Researcher: The target is the small ribosomal subunit protein uS17 from Gammaproteobacteria. The site is a surface of beta strands and a loop near the N-terminus, and the binder is a 93-residue minibinder.

Target sequence: MSQTKVNRTLMGRVISNKMDKTINVSIERKVKHPKYGKYLKRSSKILAHDPENQCQEGDTVIIQEGRPISKHKAWSLVQVVVKSINQQPVPEETVE

Starting binder: SPNMSPAERAAFRRKRARMLRAYIPHQRKESVKIIRDNELSKRFVEGVFDYYMSKLRREAAGIDSVDGVLAAIDNVFADFYDVIEERKREQNQ

Predicted starting complex, target first:
Amino acid sequence: MSQTKVNRTLMGRVISNKMDKTINVSIERKVKHPKYGKYLKRSSKILAHDPENQCQEGDTVIIQEGRPISKHKAWSLVQVVVKSINQQPVPEETVE
Amino acid sequence: SPNMSPAERAAFRRKRARMLRAYIPHQRKESVKIIRDNELSKRFVEGVFDYYMSKLRREAAGIDSVDGVLAAIDNVFADFYDVIEERKREQNQ
Repeated sequence: MSQTKVNRTLMGRVISNKMDKTINVSIERKVKHPKYGKYLKRSSKILAHDPENQCQEGDTVIIQEGRPISKHKAWSLVQVVVKSINQQPVPEETVE
Repeated sequence: SPNMSPAERAAFRRKRARMLRAYIPHQRKESVKIIRDNELSKRFVEGVFDYYMSKLRREAAGIDSVDGVLAAIDNVFADFYDVIEERKREQNQ
């Protein structure tokens, strides 16, 4: 049987880059309350592979599910979308 | 002020657009792989993708927070994946 798993893509925020080549990513979800029908925000954490150590805490990233790299790490960094403010010089607003 | 200034609102709209412009093309590219790797109907997968892309664009337009945009992206496309997985299971029965 040669079925290929559909690899999911998520967007989240990096909350830790302390582990070598590994980021901890916070994922925001809305989950429909089974009893009341309204949506509740839910956060979860996913470990993802960052082989070049390119992420910093606060970065907004895209991660993708793949073949397990280890028991607890089956996601990989796809790209950094928005860099943390800590890396950017504060832009000076032009007065007009 | 408890609300965003016009400048802050404009800056946030640009950030929101950047997030969508990064996510949607990536997910479209992944949909091509899904079709190929699972021998699914191109018409079906692309139709489902376009539906959820349109839904995401509508829902994101009213969102004024980064966390809200993140949730919208991931929630809308969680439904996309569920539909694809259901079709895949039906195909393989």

Modeller: The binder meets that site with its first and third helices. All structures and substitution effects here come from computed predictions, not measurements.

Researcher: The first step is F to L at position 77, a helix 3 residue with no consistent target contact. Does it improve predicted binding?

Modeller: No, it makes predicted binding much worse, with no reliable placement of the binder. The contacts don't explain why. The starting design remains the current lead.

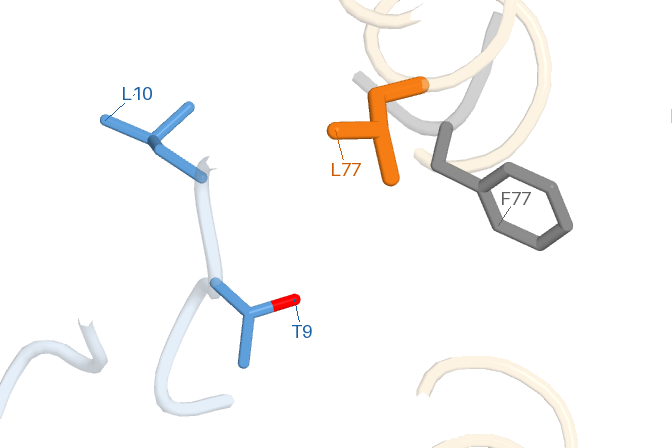
F to L at binder position 77, with the old side chain gray, the new one orange, and target T9 and L10 blue. In every panel, a dashed line is a polar contact in that particular model; only those that persist from model to model count as bonds in the text.

Researcher: Next come A to N at position 22 and L to G at position 70. Binder A22 touches target V81, and binder L70 rests against target M11 and G12. True or false: the variant and the current lead should bind about equally?

Modeller: False; the variant is predicted to bind far worse and finds no dependable pose. Both substitutions probably weaken nonpolar packing, but their effects can't be separated.

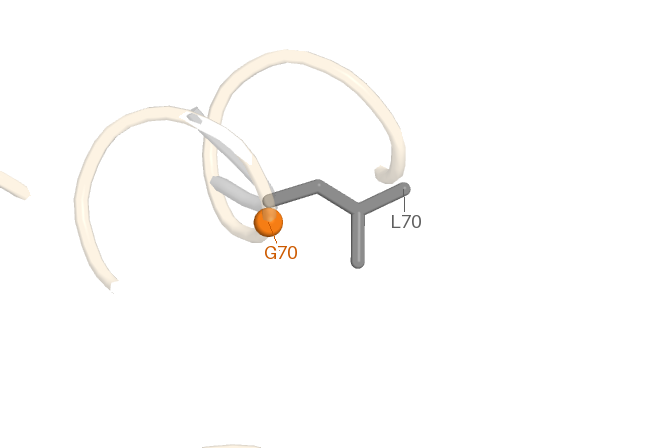
L to G at binder position 70, with the old binder overlaid on the new pose and no target residue near enough to draw.

Researcher: Binder D67 forms a salt bridge with target R13, though it also sits near the negative target E28. Is D to N at position 67 an upgrade?

Modeller: No, a large predicted downgrade, leaving the docking uncertain. Asparagine keeps the shape but removes the charge, so attraction to the arginine likely outweighs repulsion from the glutamate.

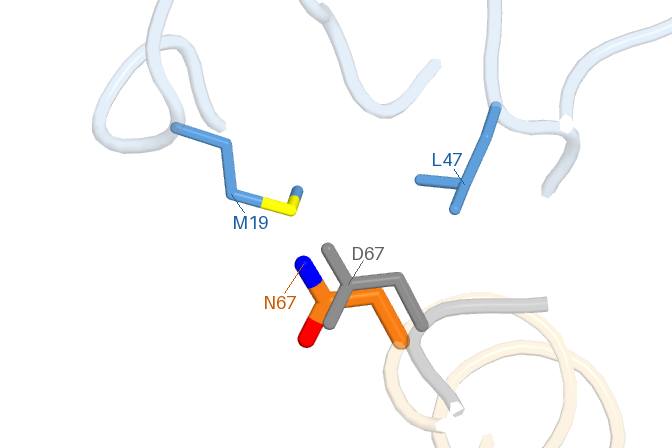
D to N at binder position 67, with the old binder overlaid on the new pose and target M19 and L47 shown.

Researcher: Binder D74 lies against target L10 and M11 and hydrogen-bonds to the latter's backbone. Tighter or looser binding after D to M at position 74?

Modeller: Much looser, in the prediction, and no convincing complex forms. That strand backbone seems to need a polar partner, a role methionine fills poorly.

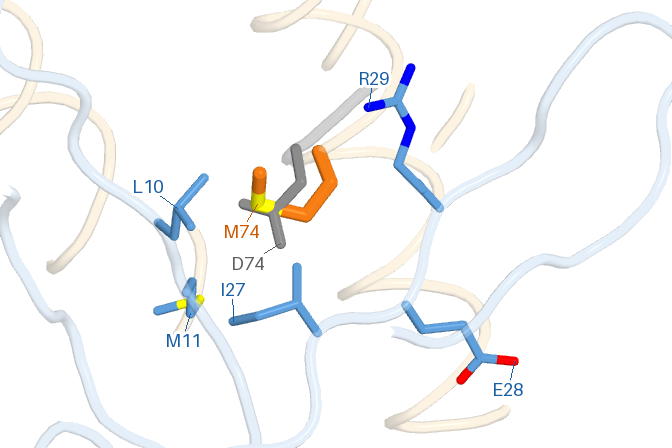
D to M at binder position 74, with target L10, M11, I27, E28 and R29.

Researcher: In helix 1, binder E30 touches and hydrogen-bonds to target Q64. Assume E to L at position 30 is introduced. Is binding predicted to drop?

Modeller: Yes, predicted to drop sharply, with no settled pose. Leucine's side chain cannot hydrogen-bond to the glutamine's amide, which may be the cause.

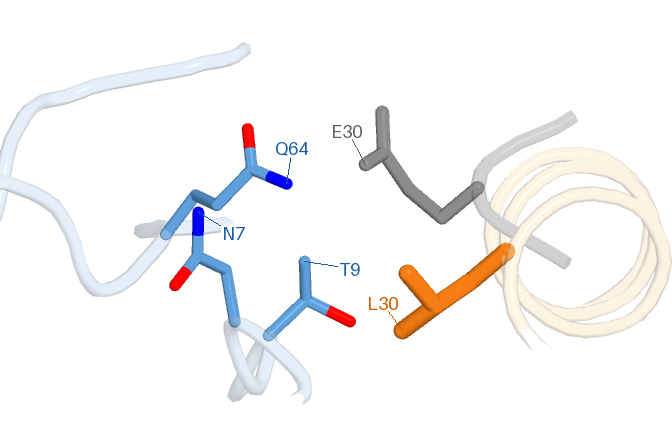
E to L at binder position 30, with target N7, T9 and Q64.

Researcher: Binder Y23, also in helix 1, leans on target T9. Would Y to I at position 23 be a gain or a loss?

Modeller: A predicted gain, and this becomes the current lead. Isoleucine keeps target T9 and adds M11 and I62, suggesting that a compact aliphatic side chain fits this nonpolar patch better than a ring. Binder H26 and Q27 gain hydrogen bonds to target Q64 and T9 respectively, although binder D82 loses its salt bridge with target R8.

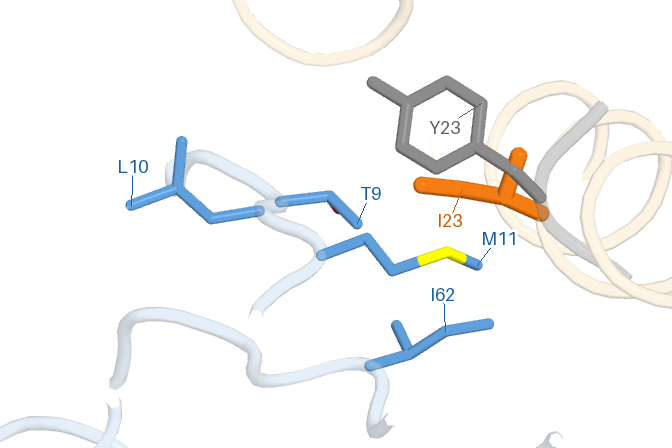
Y to I at binder position 23, with target T9, L10, M11 and I62.

Researcher: Now take I to W at position 23, on that same patch, with L to I at position 70, over target M11 and G12. Does the pair improve binding?

Modeller: No, it makes predicted binding worse. The tryptophan adds target L10 and the isoleucine adds target T60, yet those new hydrogen bonds from binder H26 and Q27 disappear. The bulky ring may displace helix 1, though either substitution could be responsible.

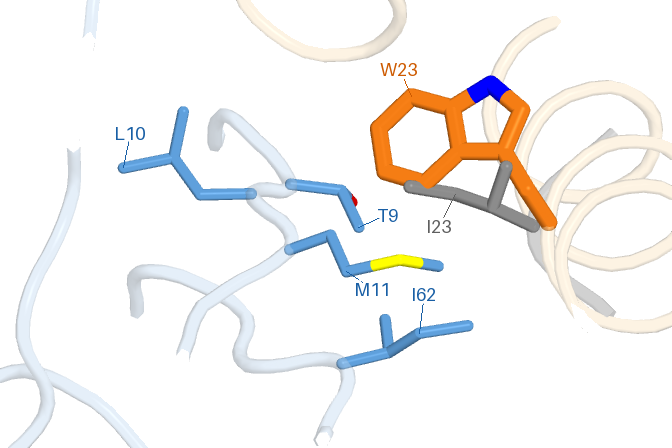
I to W at binder position 23, with target T9, L10, M11 and I62.

Researcher: Binder R18 contacts target V81, and binder I73 contacts target M11. True or false: R to M at position 18 with I to Y at position 73 leaves binding about equal?

Modeller: False; the variant is expected to bind worse. The methionine only grazes target V81 and V82, while the tyrosine spreads across target T9, L10 and M11. Binder I23 and F77 lose touch with target T9, perhaps through crowding, but neither substitution is tested alone.

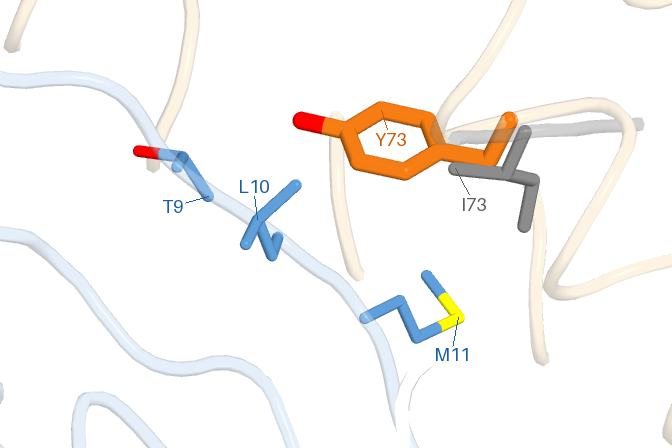
I to Y at binder position 73, with target T9, L10 and M11.

Researcher: Binder M19 reaches from helix 1 to target M11. Is M to I at position 19 an upgrade?

Modeller: No, a steep predicted downgrade. Isoleucine keeps that contact and adds target V81 and V82, but binder H26 loses its bond to target Q64. Branching near the backbone may fit less well than flexible methionine; the contacts alone don't explain so large a loss.

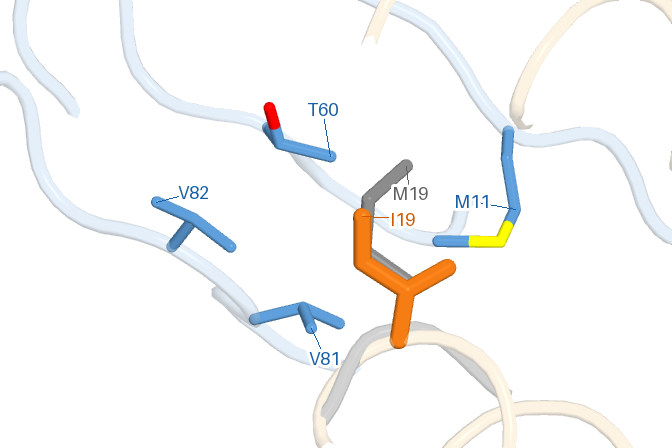
M to I at binder position 19, with target M11, T60, V81 and V82.

Researcher: Consider E to T at position 30, the partner of target Q64, with D to S at position 67, the partner of target R13. Tighter or looser?

Modeller: Looser, as modelled. The threonine hydrogen-bonds to target T9 and Q64, and the serine to target E28. However, the salt bridge is gone and binder H26 lets go of target T9. A cost for losing the charge would agree with the earlier asparagine at position 67, though both substitutions may contribute.

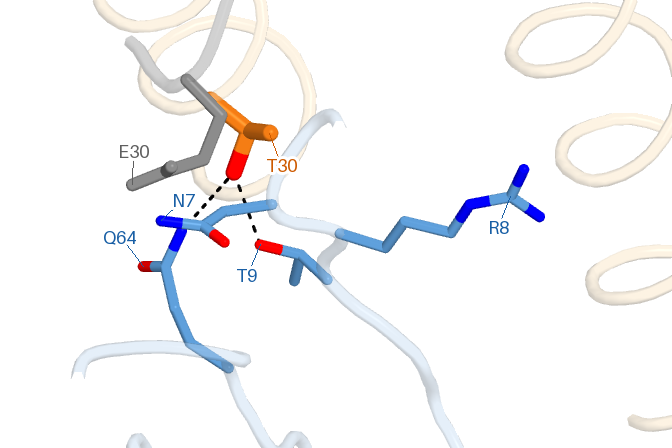
E to T at binder position 30, with target N7, R8, T9 and Q64.

Researcher: Suppose we introduce I to A at position 23, where isoleucine covers target T9, M11 and I62. Is binding predicted to drop?

Modeller: Yes, predicted to drop a long way, and the binder has no clear seat. Alanine is probably too small to fill the patch. Together with tyrosine and tryptophan, it points to a preference for intermediate size.

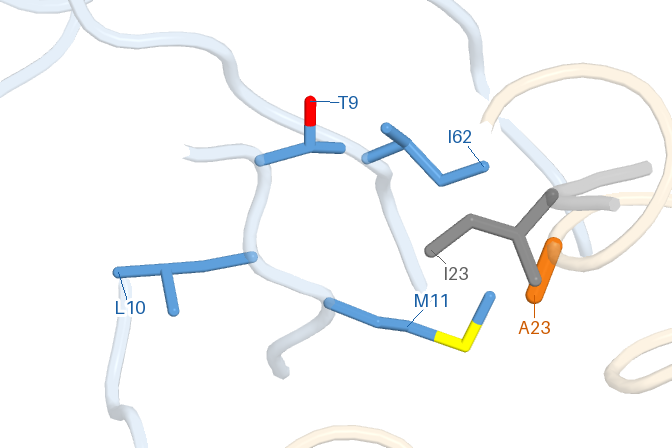
I to A at binder position 23, with target T9, L10, M11 and I62.

Researcher: Late in helix 1, binder D37 touches T4 in the target's loop. Would D to W at position 37 be a gain or a loss?

Modeller: A heavy predicted loss, with no trustworthy pose. A large aromatic group may be a poor match for this polar, positively charged loop.

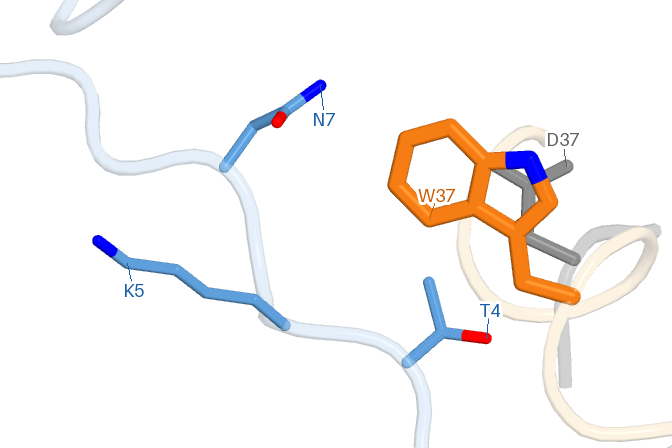
D to W at binder position 37, with the old binder overlaid on the new pose and target T4, K5 and N7 shown.

Researcher: Binder H26 hydrogen-bonds to target T9 and Q64 and sits against target T9 and V78. Does H to V at position 26 improve binding?

Modeller: No, it makes predicted binding far worse. Valine touches target I62 and V78 but makes neither hydrogen bond. Histidine likely suits this spot because it serves both polar and nonpolar neighbours.

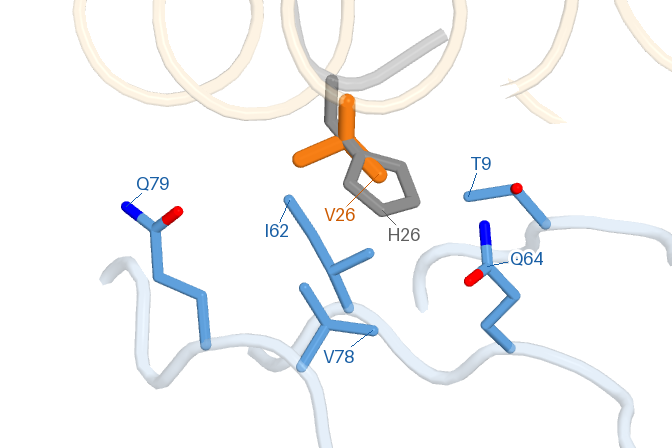
H to V at binder position 26, with target T9, I62, Q64, V78 and Q79.

Researcher: Binder E39 is in a loop and makes no lasting target contact. True or false: E to L at position 39 leaves binding about equal?

Modeller: False; the variant is predicted to bind much worse. Leucine finds no stable contact either, while binder H26 loses its bond to target Q64 and binder D74 slips off target L10. The effect appears indirect, and its cause is unclear.

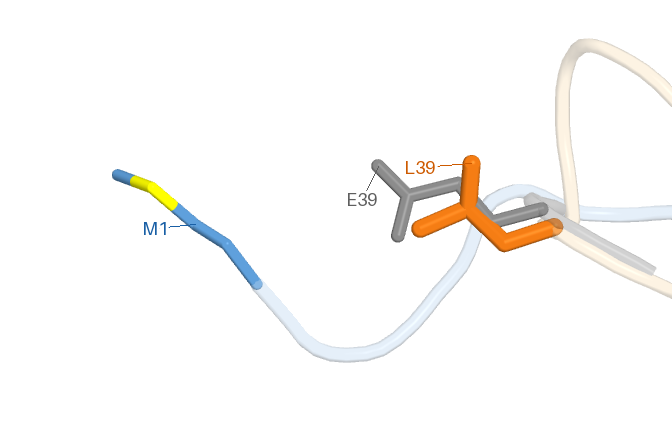
E to L at binder position 39, with target M1.

Researcher: This step pairs N to I at position 38 with Y to F at position 81. Binder N38 just brushes target T4 and V6. Binder Y81 lies on target V6 and R8 and hydrogen-bonds to the backbone of target T9. Is the pair an upgrade?

Modeller: No, a major predicted downgrade, with the binder's placement unresolved. Phenylalanine lacks the hydroxyl for that backbone bond, a plausible cause, but position 38 may share the blame.

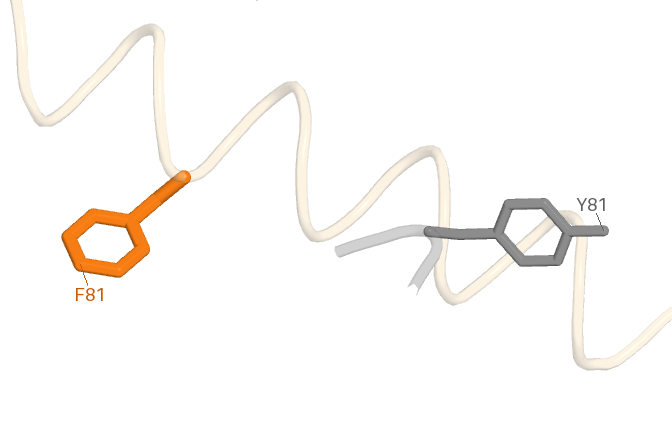
Y to F at binder position 81, with the old binder overlaid on the new pose and no target residue near enough to draw.

Researcher: Take D to S at position 37, beside target T4, with I to V at position 73, against target M11. Tighter or looser?

Modeller: Far looser, by prediction, with no well-defined complex. Both side chains shrink and one loses its charge, so either contact could be failing.

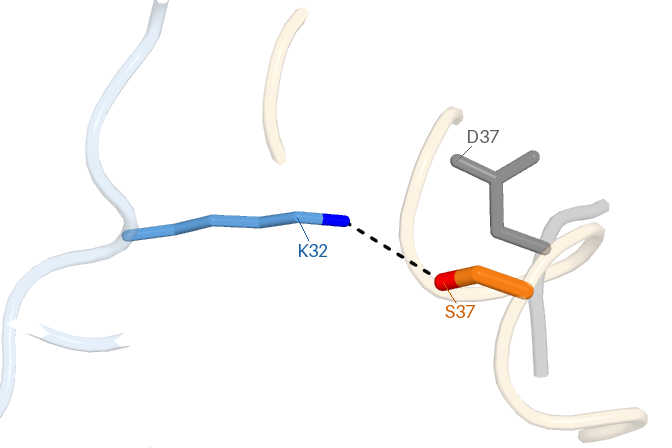
D to S at binder position 37, with the old binder overlaid on the new pose and target K32 shown.

Researcher: Assume A to E at position 11 is introduced with F to L at position 77. In the current lead, A11 in helix 1 has no regular target contact, while F77 touches target T9. Is binding predicted to drop?

Modeller: No, it's predicted to rise, and both substitutions join the current lead. The glutamate has no regular contact either, and the leucine keeps target T9. Binder M19, A71 and D74 pick up target T60, R29 and M11 respectively, though binder H26 and Q27 lose the bonds gained earlier. The same leucine is very harmful in the starting design, so its effect seems to depend on context, whether binder I23, E11 or both.

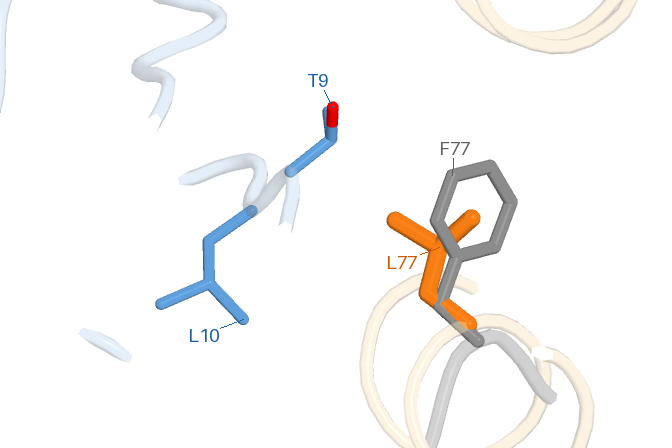
F to L at binder position 77, with target T9 and L10.

Researcher: Binder D74 now touches target L10 and M11 and still bonds to the latter's backbone. Would D to N at position 74 be a gain or a loss?

Modeller: A predicted gain, and it is carried forward. Asparagine gives up packing against target M11 but keeps target L10, and it hydrogen-bonds to the backbones of both target M11 and E28. Its amide can donate as well as accept, which probably lets it bridge the two strands as neither aspartate nor methionine can.

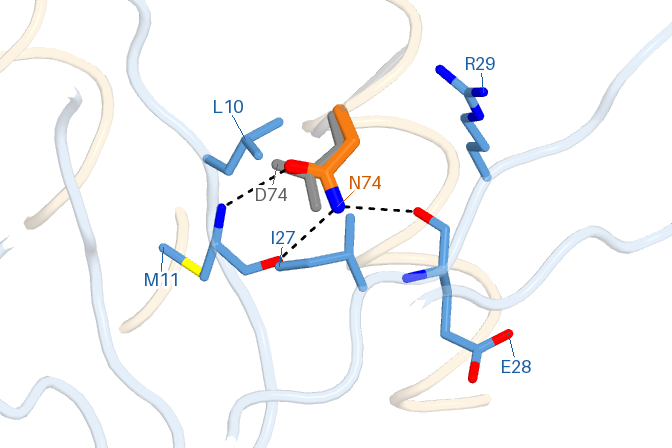
D to N at binder position 74, with target L10, M11, I27, E28 and R29.

Researcher: Which design ranks best overall?

Modeller: The one combining A to E at position 11, Y to I at position 23, D to N at position 74 and F to L at position 77. It is predicted to bind far better than the start, with a confidently modelled interface.

Final binder: SPNMSPAERAEFRRKRARMLRAIIPHQRKESVKIIRDNELSKRFVEGVFDYYMSKLRREAAGIDSVDGVLAAINNVLADFYDVIEERKREQNQ

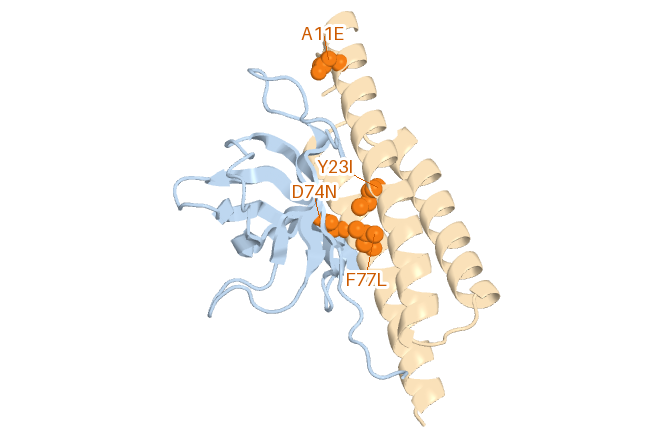
The whole final complex, with the target pale blue, the binder pale orange and the side chains that differ from the start as orange spheres.

Researcher: What does this target want from a binder?

Modeller: The predictions favor well-fitted aliphatic side chains around target M11, supplied by binder M19, I23, L70 and I73. Around that core they favor specific polar partners: a small amide at binder position 74 for the strand backbones, a negative charge at 67 for target R13, histidine at 26 for target T9 and glutamate at 30 for target Q64. Binder Y81 lies along the target's loop and bonds to its backbone, though its contribution is never isolated.

They disfavor replacing those polar partners with nonpolar residues, putting a tiny or aromatic side chain at binder position 23, and using isoleucine at 19, tryptophan at 37 or leucine at 39. Touching more of the target is not enough: the predictions favor side chains whose size fits the nonpolar patch and whose polar groups meet the target's own.